Side-chain changes in a minibinder against a flavin reductase-like protein

The target was a flavin reductase-like domain-containing protein from unclassified Elusimicrobiota, possibly one domain of a longer chain: MVQERKKIIDAVNKITYGLYVLSSVSNDGKINGQICNTIFQITSIPLRVAVGINKQNYTFELIKESGVFAINVLKQSQIDFVPIFGLKSGRTMNKFENLKYHPGFTKSPILDDILSWMECKIVSGMTADCGTHTLFIADVVDGFTVSNEEPLTYKYYRDSRTK

The starting design was a minibinder of 64 residues: MFDLDFSGFDNEELLDEFLERAREAGGSEDEAELLEMYFIQNDMTPEQFREYLKELWDELQESQ

Co-folded model of the target and the binder:
Amino acid sequence: MVQERKKIIDAVNKITYGLYVLSSVSNDGKINGQICNTIFQITSIPLRVAVGINKQNYTFELIKESGVFAINVLKQSQIDFVPIFGLKSGRTMNKFENLKYHPGFTKSPILDDILSWMECKIVSGMTADCGTHTLFIADVVDGFTVSNEEPLTYKYYRDSRTK
Amino acid sequence: MFDLDFSGFDNEELLDEFLERAREAGGSEDEAELLEMYFIQNDMTPEQFREYLKELWDELQESQ
């Protein structure tokens, strides 16, 4: 029923999220990135993260092929990255063309001017098919904090769209 | 309903149009918020996204 769906969605909307650029590289060196909010640390020993990725996304193809990715934690001031990484396709354009970045240890592109980053390697045998999305579990193999600014959140993004 | 020719629309335009039509069809702001959060994680071509939205629209109409 419509009222039951509204109640459930209201409850689900209380989950809080950051906004990140999830980036990766193919075996032949093609790079891409996408906005992702389905990221959390799942264990601390070993240090592991979980990421949920839509199977139709180009970044999914890169990650599935190479087994590596980077998480770029965005600053609140970088809200303009959302239209670039979240509403365009890396199949048809180079999202990094006008941005400063460098390849990490994994060769995944890491944005230069962000809050922090971490590089990840997928843990074999821990991937889950969730229907439209795949849940990847990955070891964090490198990371660095670049600045001390406020992180970008989905709430901040949403509030900025209503103004 | 969501069968208008949107050739040439980019993903932001497709999303904005979809959300507007969903609100006009009796959707809620909470549902639009959930859908928008989901769709800003997009890395599909416009052709892929059009088909994805078309299927989702059919599902939304059935839930009324």
């Amino acid at each position: 029923m419509v009222q039951e769906r509204k109640k459930i969605i209201d409850a689900v909307n209380k989950i809080t999220y950051g906004l990140y650029v999830l980036s990766s590289v193919s075996n032949d060196g093609k790079i891409n990135g996408q906005i992702c909010n389905t990221i959390f640390q799942i264990t601390s020993i070993p240090l592991r993260v979980a990421v949920g990725i839509n199977k139709q996304n180009y970044t999914f193809e890169l990650i599935k092929e190479s087994g590596v990715f980077a998480i770029n934690v965005l600053k609140q001031s970088q809200i303009d990255f959302v239209p670039i990484f979240g509403l365009k396709s890396g199949r048809t354009m180079n999202k990094f063309e006008n941005l400063k970045y460098h390849p990490g240890f994994t060769k995944s592109p890491i944005l230069d001017d962000i809050l922090s980053w971490m590089e990840c390697k997928i843990v074999s045998g821990m991937t889950a098919d969730c229907g439209t999305h795949t849940l990847f579990i990955a070891d964090v193999v490198d990371g660095f904090t670049v600045s001390n600014e406020e992180p970008l959140t989905y709430k901040y993004y949403r509030d900025s769209r209503t103004k | 309903m969501f069968d208008l020719d949107f050739s040439g629309f980019d993903n932001e335009e497709l999303l904005d149009e979809f959300l507007e039509r969903a609100r006009e069809a009796g959707g809620s702001e909470d549902e639009a918020e959930l859908l928008e959060m989901y769709f800003i994680q997009n890395d599909m071509t416009p052709e892929q996204f059009r088909e994805y939205l078309k299927e989702l629209w059919d599902e939304l109409q059935e839930s009324q």

The site on the target ran from a helix bearing Arg5, Ile9, Asp10 and Asn13, across the strand and loop segment Gln34 to Thr38, to polar residues around Asn57 and the loop from Gly86 to Lys95. Another helix supplied Tyr154, Tyr157, Arg158 and Arg161. The binder laid its second helix, which included residues 30 to 41, along this surface, with the following loop and parts of its first and third helices also in contact. All structures and binding effects here were computed, not measured, and may be mistaken.

Each mutant was made from the best design so far and compared with it, beginning with the starting design.

The first mutant combined p.Asp10Glu and p.Glu31Leu and was predicted to impair binding severely. Binder Asp10, in a loop, had no lasting contact with the target, whereas Glu31 in the second helix had rested against target Ile9 and formed a salt bridge with Arg5. Leucine cannot pair with a charge, which may explain the loss, but the mutant could not be placed reliably and neither change was tested alone.

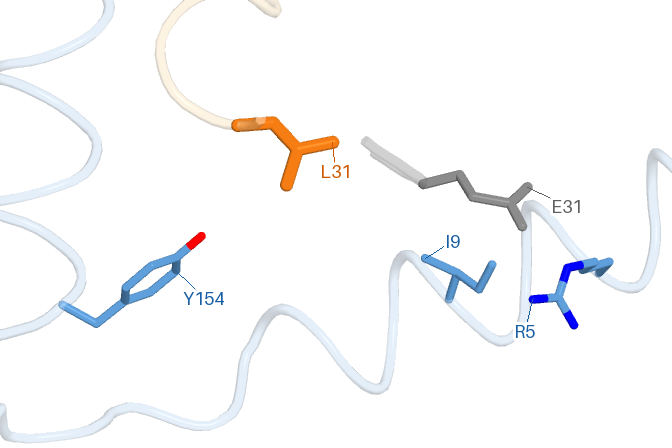
The p.Glu31Leu change, laid onto the earlier pose near target Arg5, Ile9 and Tyr154, with the old side chain gray, the new one orange and target residues blue. Each close-up shows one of several predicted models, with close polar atoms joined by dashes; some don't hold up in repeat predictions, and the text doesn't count them.

With p.Gln41Glu and p.Asn42Asp, predicted affinity was lower. Binder Gln41 had lain against target Ile35 and Cys36 and hydrogen-bonded to Asn37, while the backbone of binder Asn42 bonded to target Gly86. The changes put two more negative charges directly before binder Asp43, perhaps too many to bury together, although the new arrangement remained uncertain.

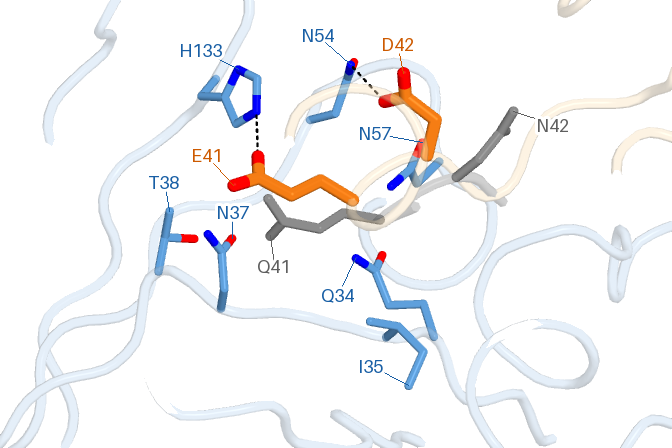
The p.Gln41Glu and p.Asn42Asp changes, with target Gln34, Ile35, Asn37, Thr38 and Asn57.

The pair p.Phe39Leu and p.Gln41Ala was predicted to weaken binding greatly, and gave no dependable model of the complex. Binder Phe39, in the second helix, had only grazed target Gly86 and Leu87. Alanine at 41 removed both the reach and the hydrogen-bonding group of glutamine, making it the likelier cause, though the smaller residue at 39 could also have contributed.

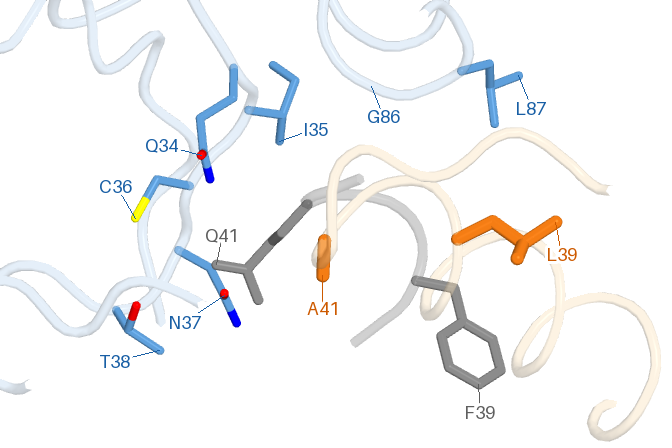
The p.Gln41Ala and p.Phe39Leu changes, with target Gln34 to Thr38, Gly86 and Leu87.

The single change p.Glu12Trp gave a much lower predicted affinity. Glu12, in the binder's first helix, had leaned on target Leu87. A large aromatic ring might seem a natural partner for leucine, but the binder no longer took up a well-defined position. The ring may have been too bulky for this edge of the interface.

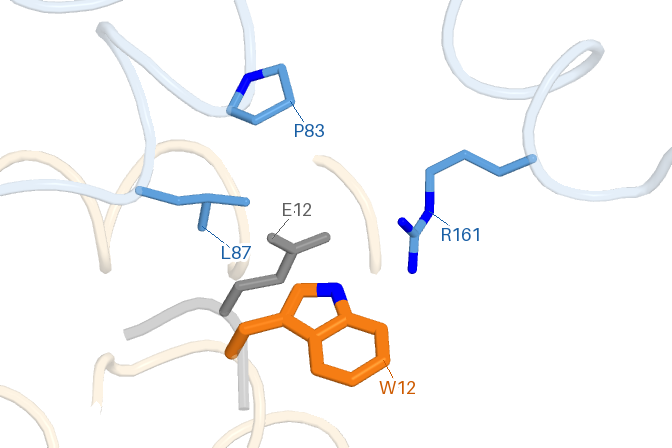
The p.Glu12Trp change, laid onto the earlier pose near target Pro83, Leu87 and Arg161.

Together, p.Gln41His, p.Asn42Gly and p.Met44Ile were predicted to impair binding greatly. They altered the end of the second helix and the following loop, where binder Gln41 had bonded to target Asn37 and binder Met44 had touched target Gln56. Histidine offers different bonding geometry, glycine loosens a backbone and isoleucine branches close to it. With no trustworthy placement, these effects could not be separated.

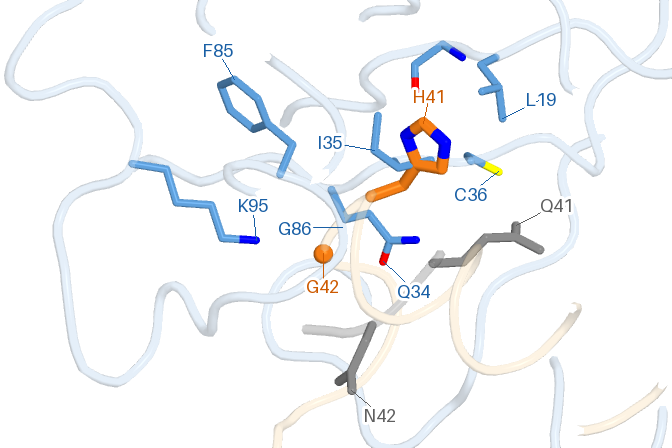
The p.Gln41His and p.Asn42Gly changes, laid onto the earlier pose near target Gln34, Ile35, Cys36, Phe85 and Gly86.

Combining p.Glu12Trp with p.Glu31Asp was predicted to weaken binding. Aspartate kept the charge at binder position 31 but had less reach toward target Arg5 and Ile9. The binding arrangement was again unresolved, and nothing in the contacts explained why the penalty was smaller than with tryptophan alone.

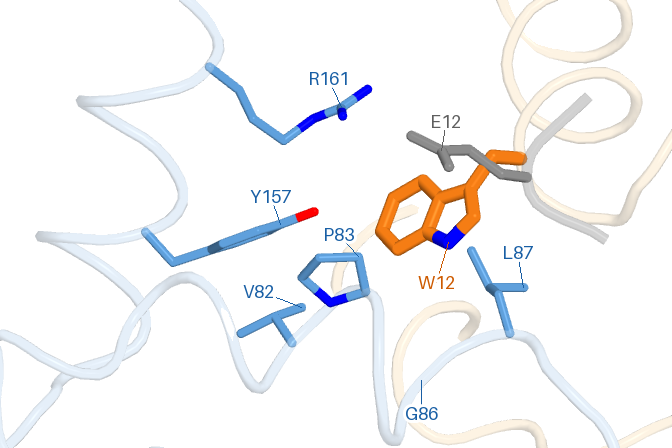
The p.Glu12Trp change, with target Val82, Pro83, Leu87, Tyr157 and Arg161.

Predicted affinity also fell with p.Glu36Lys. Glu36, in the binder's second helix, had formed a salt bridge with target Arg161. The mutant's position was uncertain, but replacing attraction with repulsion near both Arg161 and Arg158 offered a simple explanation.

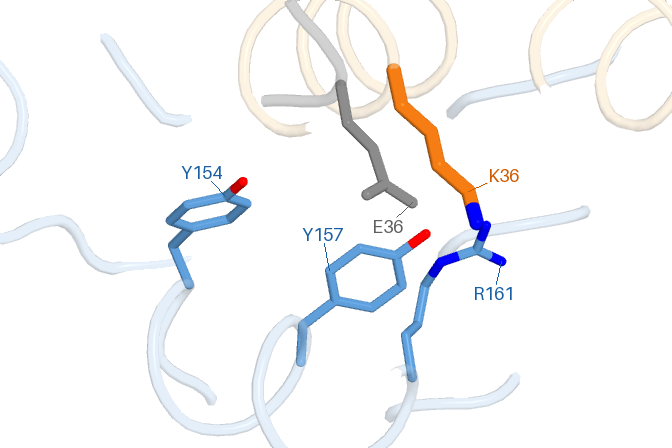
The p.Glu36Lys change, laid onto the earlier pose near target Tyr154, Tyr157 and Arg161.

The mutant carrying p.Ile40Tyr and p.Asp43Asn had a far lower predicted affinity and could not be positioned with confidence. Binder Ile40 had nestled against target Val82, Tyr154 and Tyr157. Binder Asp43 had anchored the loop through a salt bridge to target Lys95 and hydrogen bonds to Asn32, Thr59 and the backbone of Tyr58, Thr59 and Gly90. Asparagine has nearly the same shape, but loses the charge and swaps an acceptor for a donor, which could have disrupted this network.

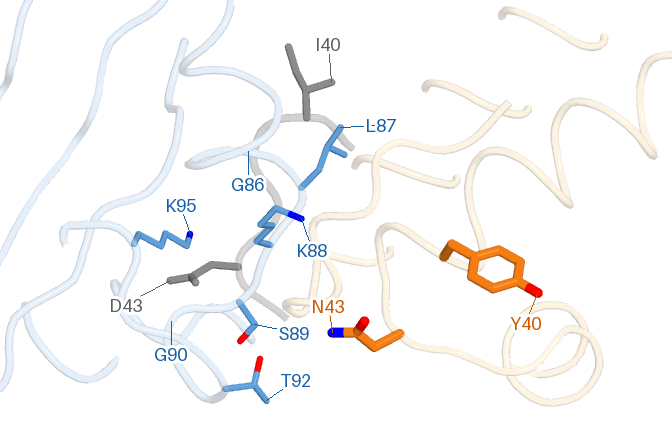
The p.Asp43Asn and p.Ile40Tyr changes, laid onto the earlier pose near target Gly86 to Gly90, Thr92 and Lys95.

With p.Leu34Phe, predicted affinity was essentially unchanged. The ring rested on target Ile9 just as the leucine in the binder's second helix had, while binder Ser28 lost touch with target Lys6. There appeared to be room for a larger hydrophobic group, but no reward for it.

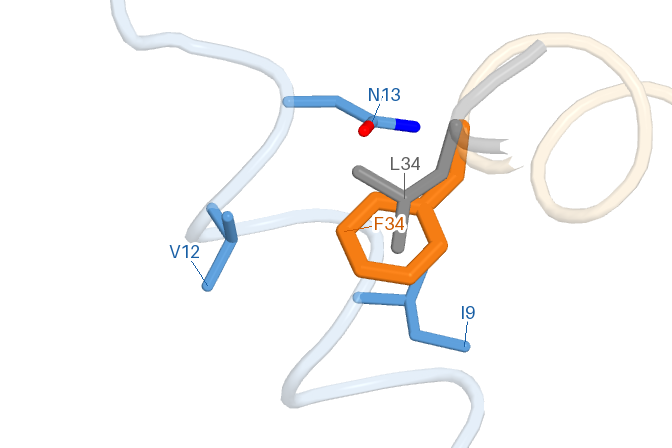
The p.Leu34Phe change, with target Ile9, Val12 and Asn13.

At the same position, p.Leu34Met was predicted to improve binding. Methionine retained the contact with target Ile9, and binder Tyr38, a helical turn away, now met target Thr38. A flexible, unbranched chain may have let the helix settle better than leucine or phenylalanine did. This mutant became the best design so far.

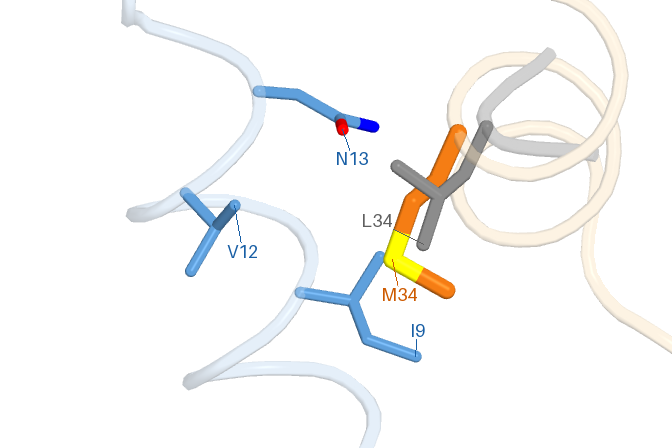
The p.Leu34Met change, with target Ile9, Val12 and Asn13.

Adding p.Glu33Met, p.Met37Leu and p.Gln48Glu was predicted to impair binding. In the second helix, Met33 touched target Asn13, Tyr154 and Arg158 but could not keep glutamate's salt bridge to Arg158, and Leu37 lost a backbone hydrogen bond to target Tyr154. In the third helix, Glu48 gave up glutamine's bonds to target Gln56 and Arg91. Any of these losses could have mattered.

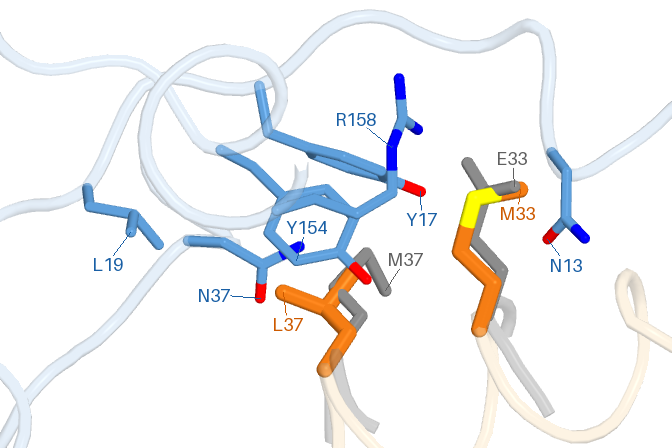
The p.Met37Leu and p.Glu33Met changes, with target Asn13, Tyr17, Asn37, Tyr154 and Arg158.

On its own, p.Met37Leu also lowered predicted affinity, so it may have accounted for some of the preceding loss. Leucine lay among target Tyr17, Asn37 and Tyr154 as methionine had, but the backbone bond to Tyr154 disappeared. Binder Tyr38 and Gln41 both lost contact with target Thr38, suggesting that the branched side chain shifted the helix in this design.

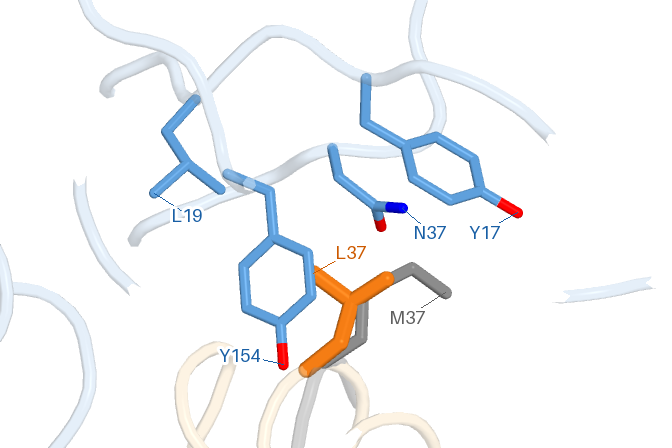
The p.Met37Leu change, with target Tyr17, Leu19, Asn37 and Tyr154.

Tested singly, p.Ile40Tyr left predicted affinity about the same and was not kept. Tyrosine exchanged isoleucine's contacts with target Val82, Tyr154 and Tyr157 for Gly86 and Leu87, including a backbone bond to Leu87. Gains and losses elsewhere seemed to cancel. This tolerance pointed to p.Asp43Asn as the main liability in the earlier pair, although the background now included Met34.

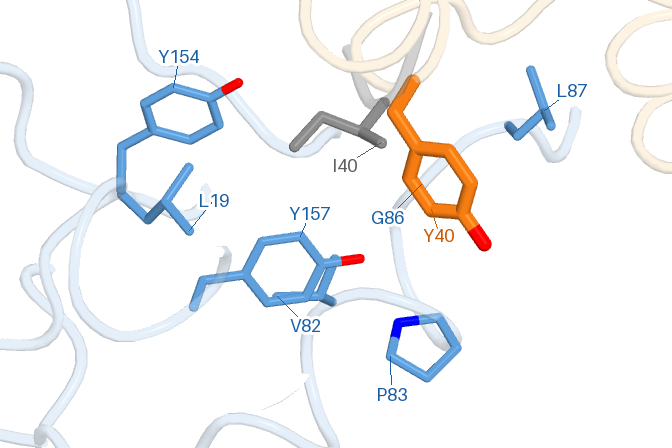
The p.Ile40Tyr change, with target Val82, Gly86, Leu87, Tyr154 and Tyr157.

The changes p.Asp16Asn and p.Asp30Ser were predicted to strengthen binding. Binder Asp30, early in the second helix, had sat close to the like charge of target Asp10, and serine replaced that repulsion with a hydrogen bond. This plausibly outweighed the loss of salt bridges from binder Asp16 to target Arg161 and from binder Glu33 to target Arg158, although neither change was isolated. Both were carried forward.

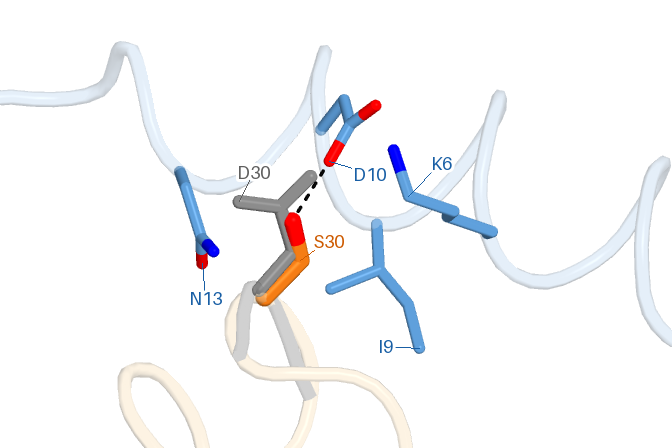
The p.Asp30Ser change, with target Lys6, Ile9, Asp10 and Asn13.

Predicted affinity rose with p.Leu15Met, which was also retained. Leu15, in the binder's first helix, had only brushed target Leu87, whereas the longer methionine settled against it. Binder Asn16 also gained a hydrogen bond to target Arg161, and binder Glu36 one to target Tyr157. Extra hydrophobic reach probably helped seat this side of the binder.

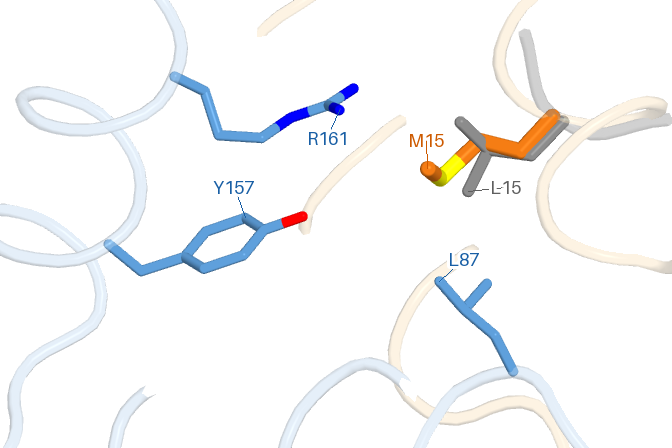
The p.Leu15Met change, with target Leu87, Tyr157 and Arg161.

The combination p.Gln41Glu, p.Asn42Val and p.Leu56Met was predicted to improve binding and became the best design so far. Binder Glu41 kept glutamine's hydrogen bonds and added one to the backbone of target Thr38, as suits a carboxylate facing backbone amides. The backbone of Val42 bonded to target Leu87 in place of Gly86, and binder Phe49 also reached Leu87. Met56, in the third helix, stayed clear of the target. No change could be credited alone, but the earlier setback with Glu41 now seemed to reflect its Asp42 neighbor or the older background.

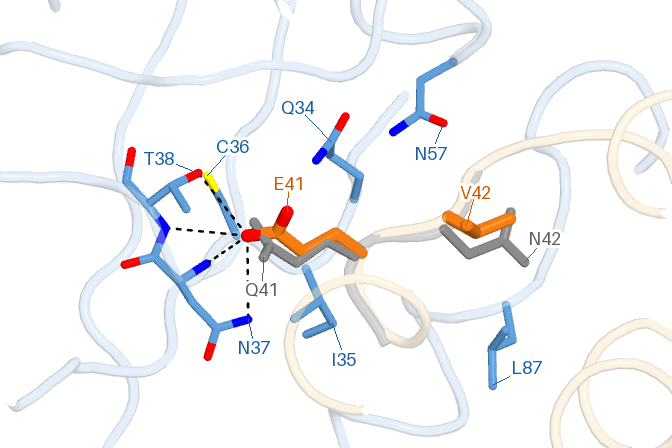
The p.Gln41Glu and p.Asn42Val changes, with target Gln34 to Thr38, Asn57 and Leu87.

Introducing p.Glu41Trp and p.Glu55Thr was predicted to weaken binding sharply. Tryptophan touched target Ile35, Thr38 and His133 but lost the side-chain hydrogen bonds to Asn37 and Thr38, and binder Glu36 lost its salt bridge to target Arg158. Binder Glu55, in the third helix, had merely skimmed target Gln56, and threonine did not engage it. The bulky ring in a polar pocket was therefore the more probable cause.

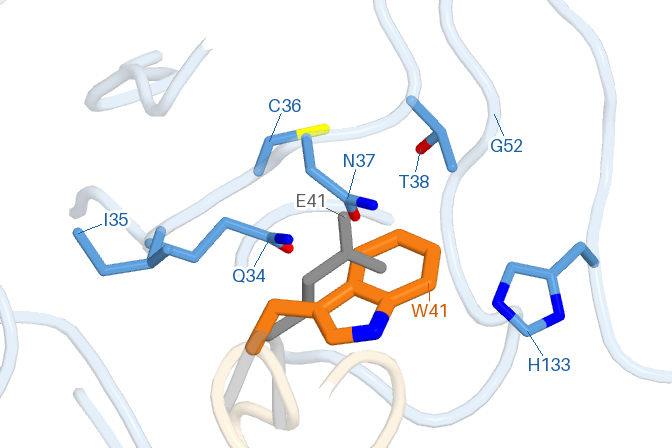
The p.Glu41Trp change, with target Ile35, Asn37, Thr38 and His133.

For p.Met44Thr, predicted affinity was lower. Threonine in the binder's loop still touched target Gln56, but binder Gln48 and Tyr52 lost hydrogen bonds to the target's Gln56 backbone and Asn54, respectively. The longer methionine may have helped hold the third helix in position.

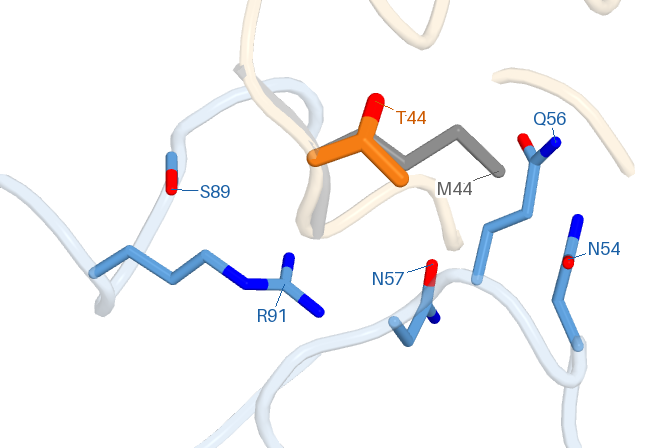
The p.Met44Thr change, with target Asn54, Gln56, Asn57 and Arg91.

Repeating p.Met37Leu in the current background made no clear difference to predicted affinity, and it was not adopted. This time leucine kept the backbone bond to target Tyr154, though not the one to Asn37. Binder Glu41 gained a bond to target His133 while drawing away from Ile35 and Cys36. The cost of leucine thus appeared to depend on its surroundings.

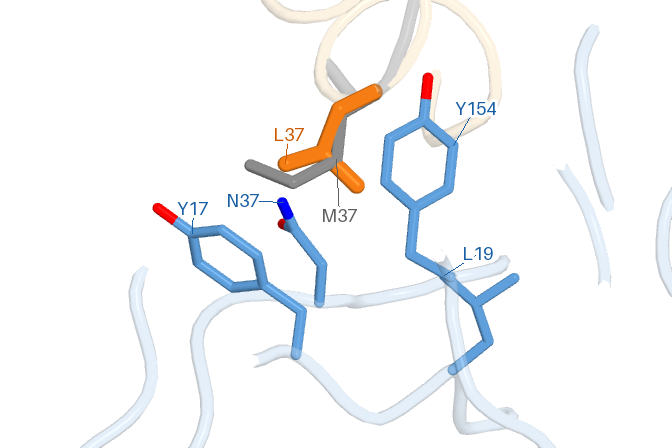
The p.Met37Leu change in the later background, with target Tyr17, Leu19, Asn37 and Tyr154.

The best design overall carried p.Leu15Met, p.Asp16Asn, p.Asp30Ser, p.Leu34Met, p.Gln41Glu, p.Asn42Val and p.Leu56Met. Its interface was modelled with confidence, and its predicted affinity was far higher than that of the starting design. Its sequence was: MFDLDFSGFDNEELMNEFLERAREAGGSESEAEMLEMYFIEVDMTPEQFREYLKEMWDELQESQ

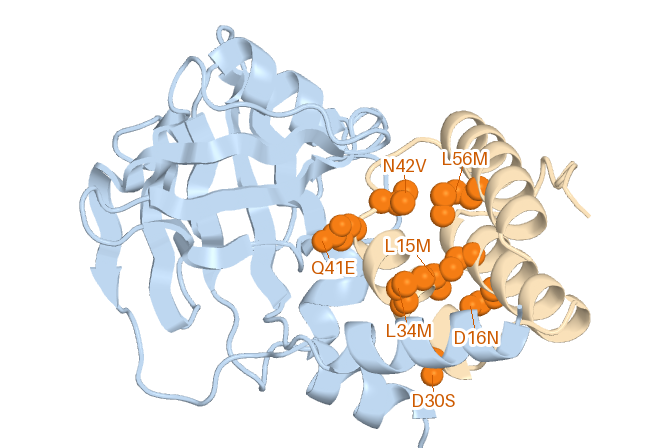
The whole final complex, with the target pale blue, the binder pale orange and the side chains that differ from the start as orange spheres.

For this target, the predictions favored a polar anchor at the end of the binder's second helix: glutamate or glutamine at 41, bonding to target Asn37 and Thr38, and aspartate at 43, facing target Lys95 and the nearby backbone. They also favored acidic residues at binder positions 31 and 36, opposite target Arg5 and Arg161, and a small neutral hydrogen-bonding residue at 30, opposite target Asp10. The evidence for 30, 31, 41 and 43 came from combined changes and was less direct.

Around these polar contacts, the predictions favored flexible hydrophobic side chains, with methionine at binder position 15 against target Leu87, at 34 against Ile9, at 44 beside Gln56 and, less strictly, at 37 between Tyr17 and Tyr154. Binder position 40 accepted isoleucine or tyrosine, and valine suited 42 alongside Glu41. The features to avoid, on the same computed evidence, were tryptophan at 12, lysine at 36 and threonine at 44, and probably also an acidic run across 41 to 43, loss of the charge at 43, or a residue at 41 unable to preserve its hydrogen bonds.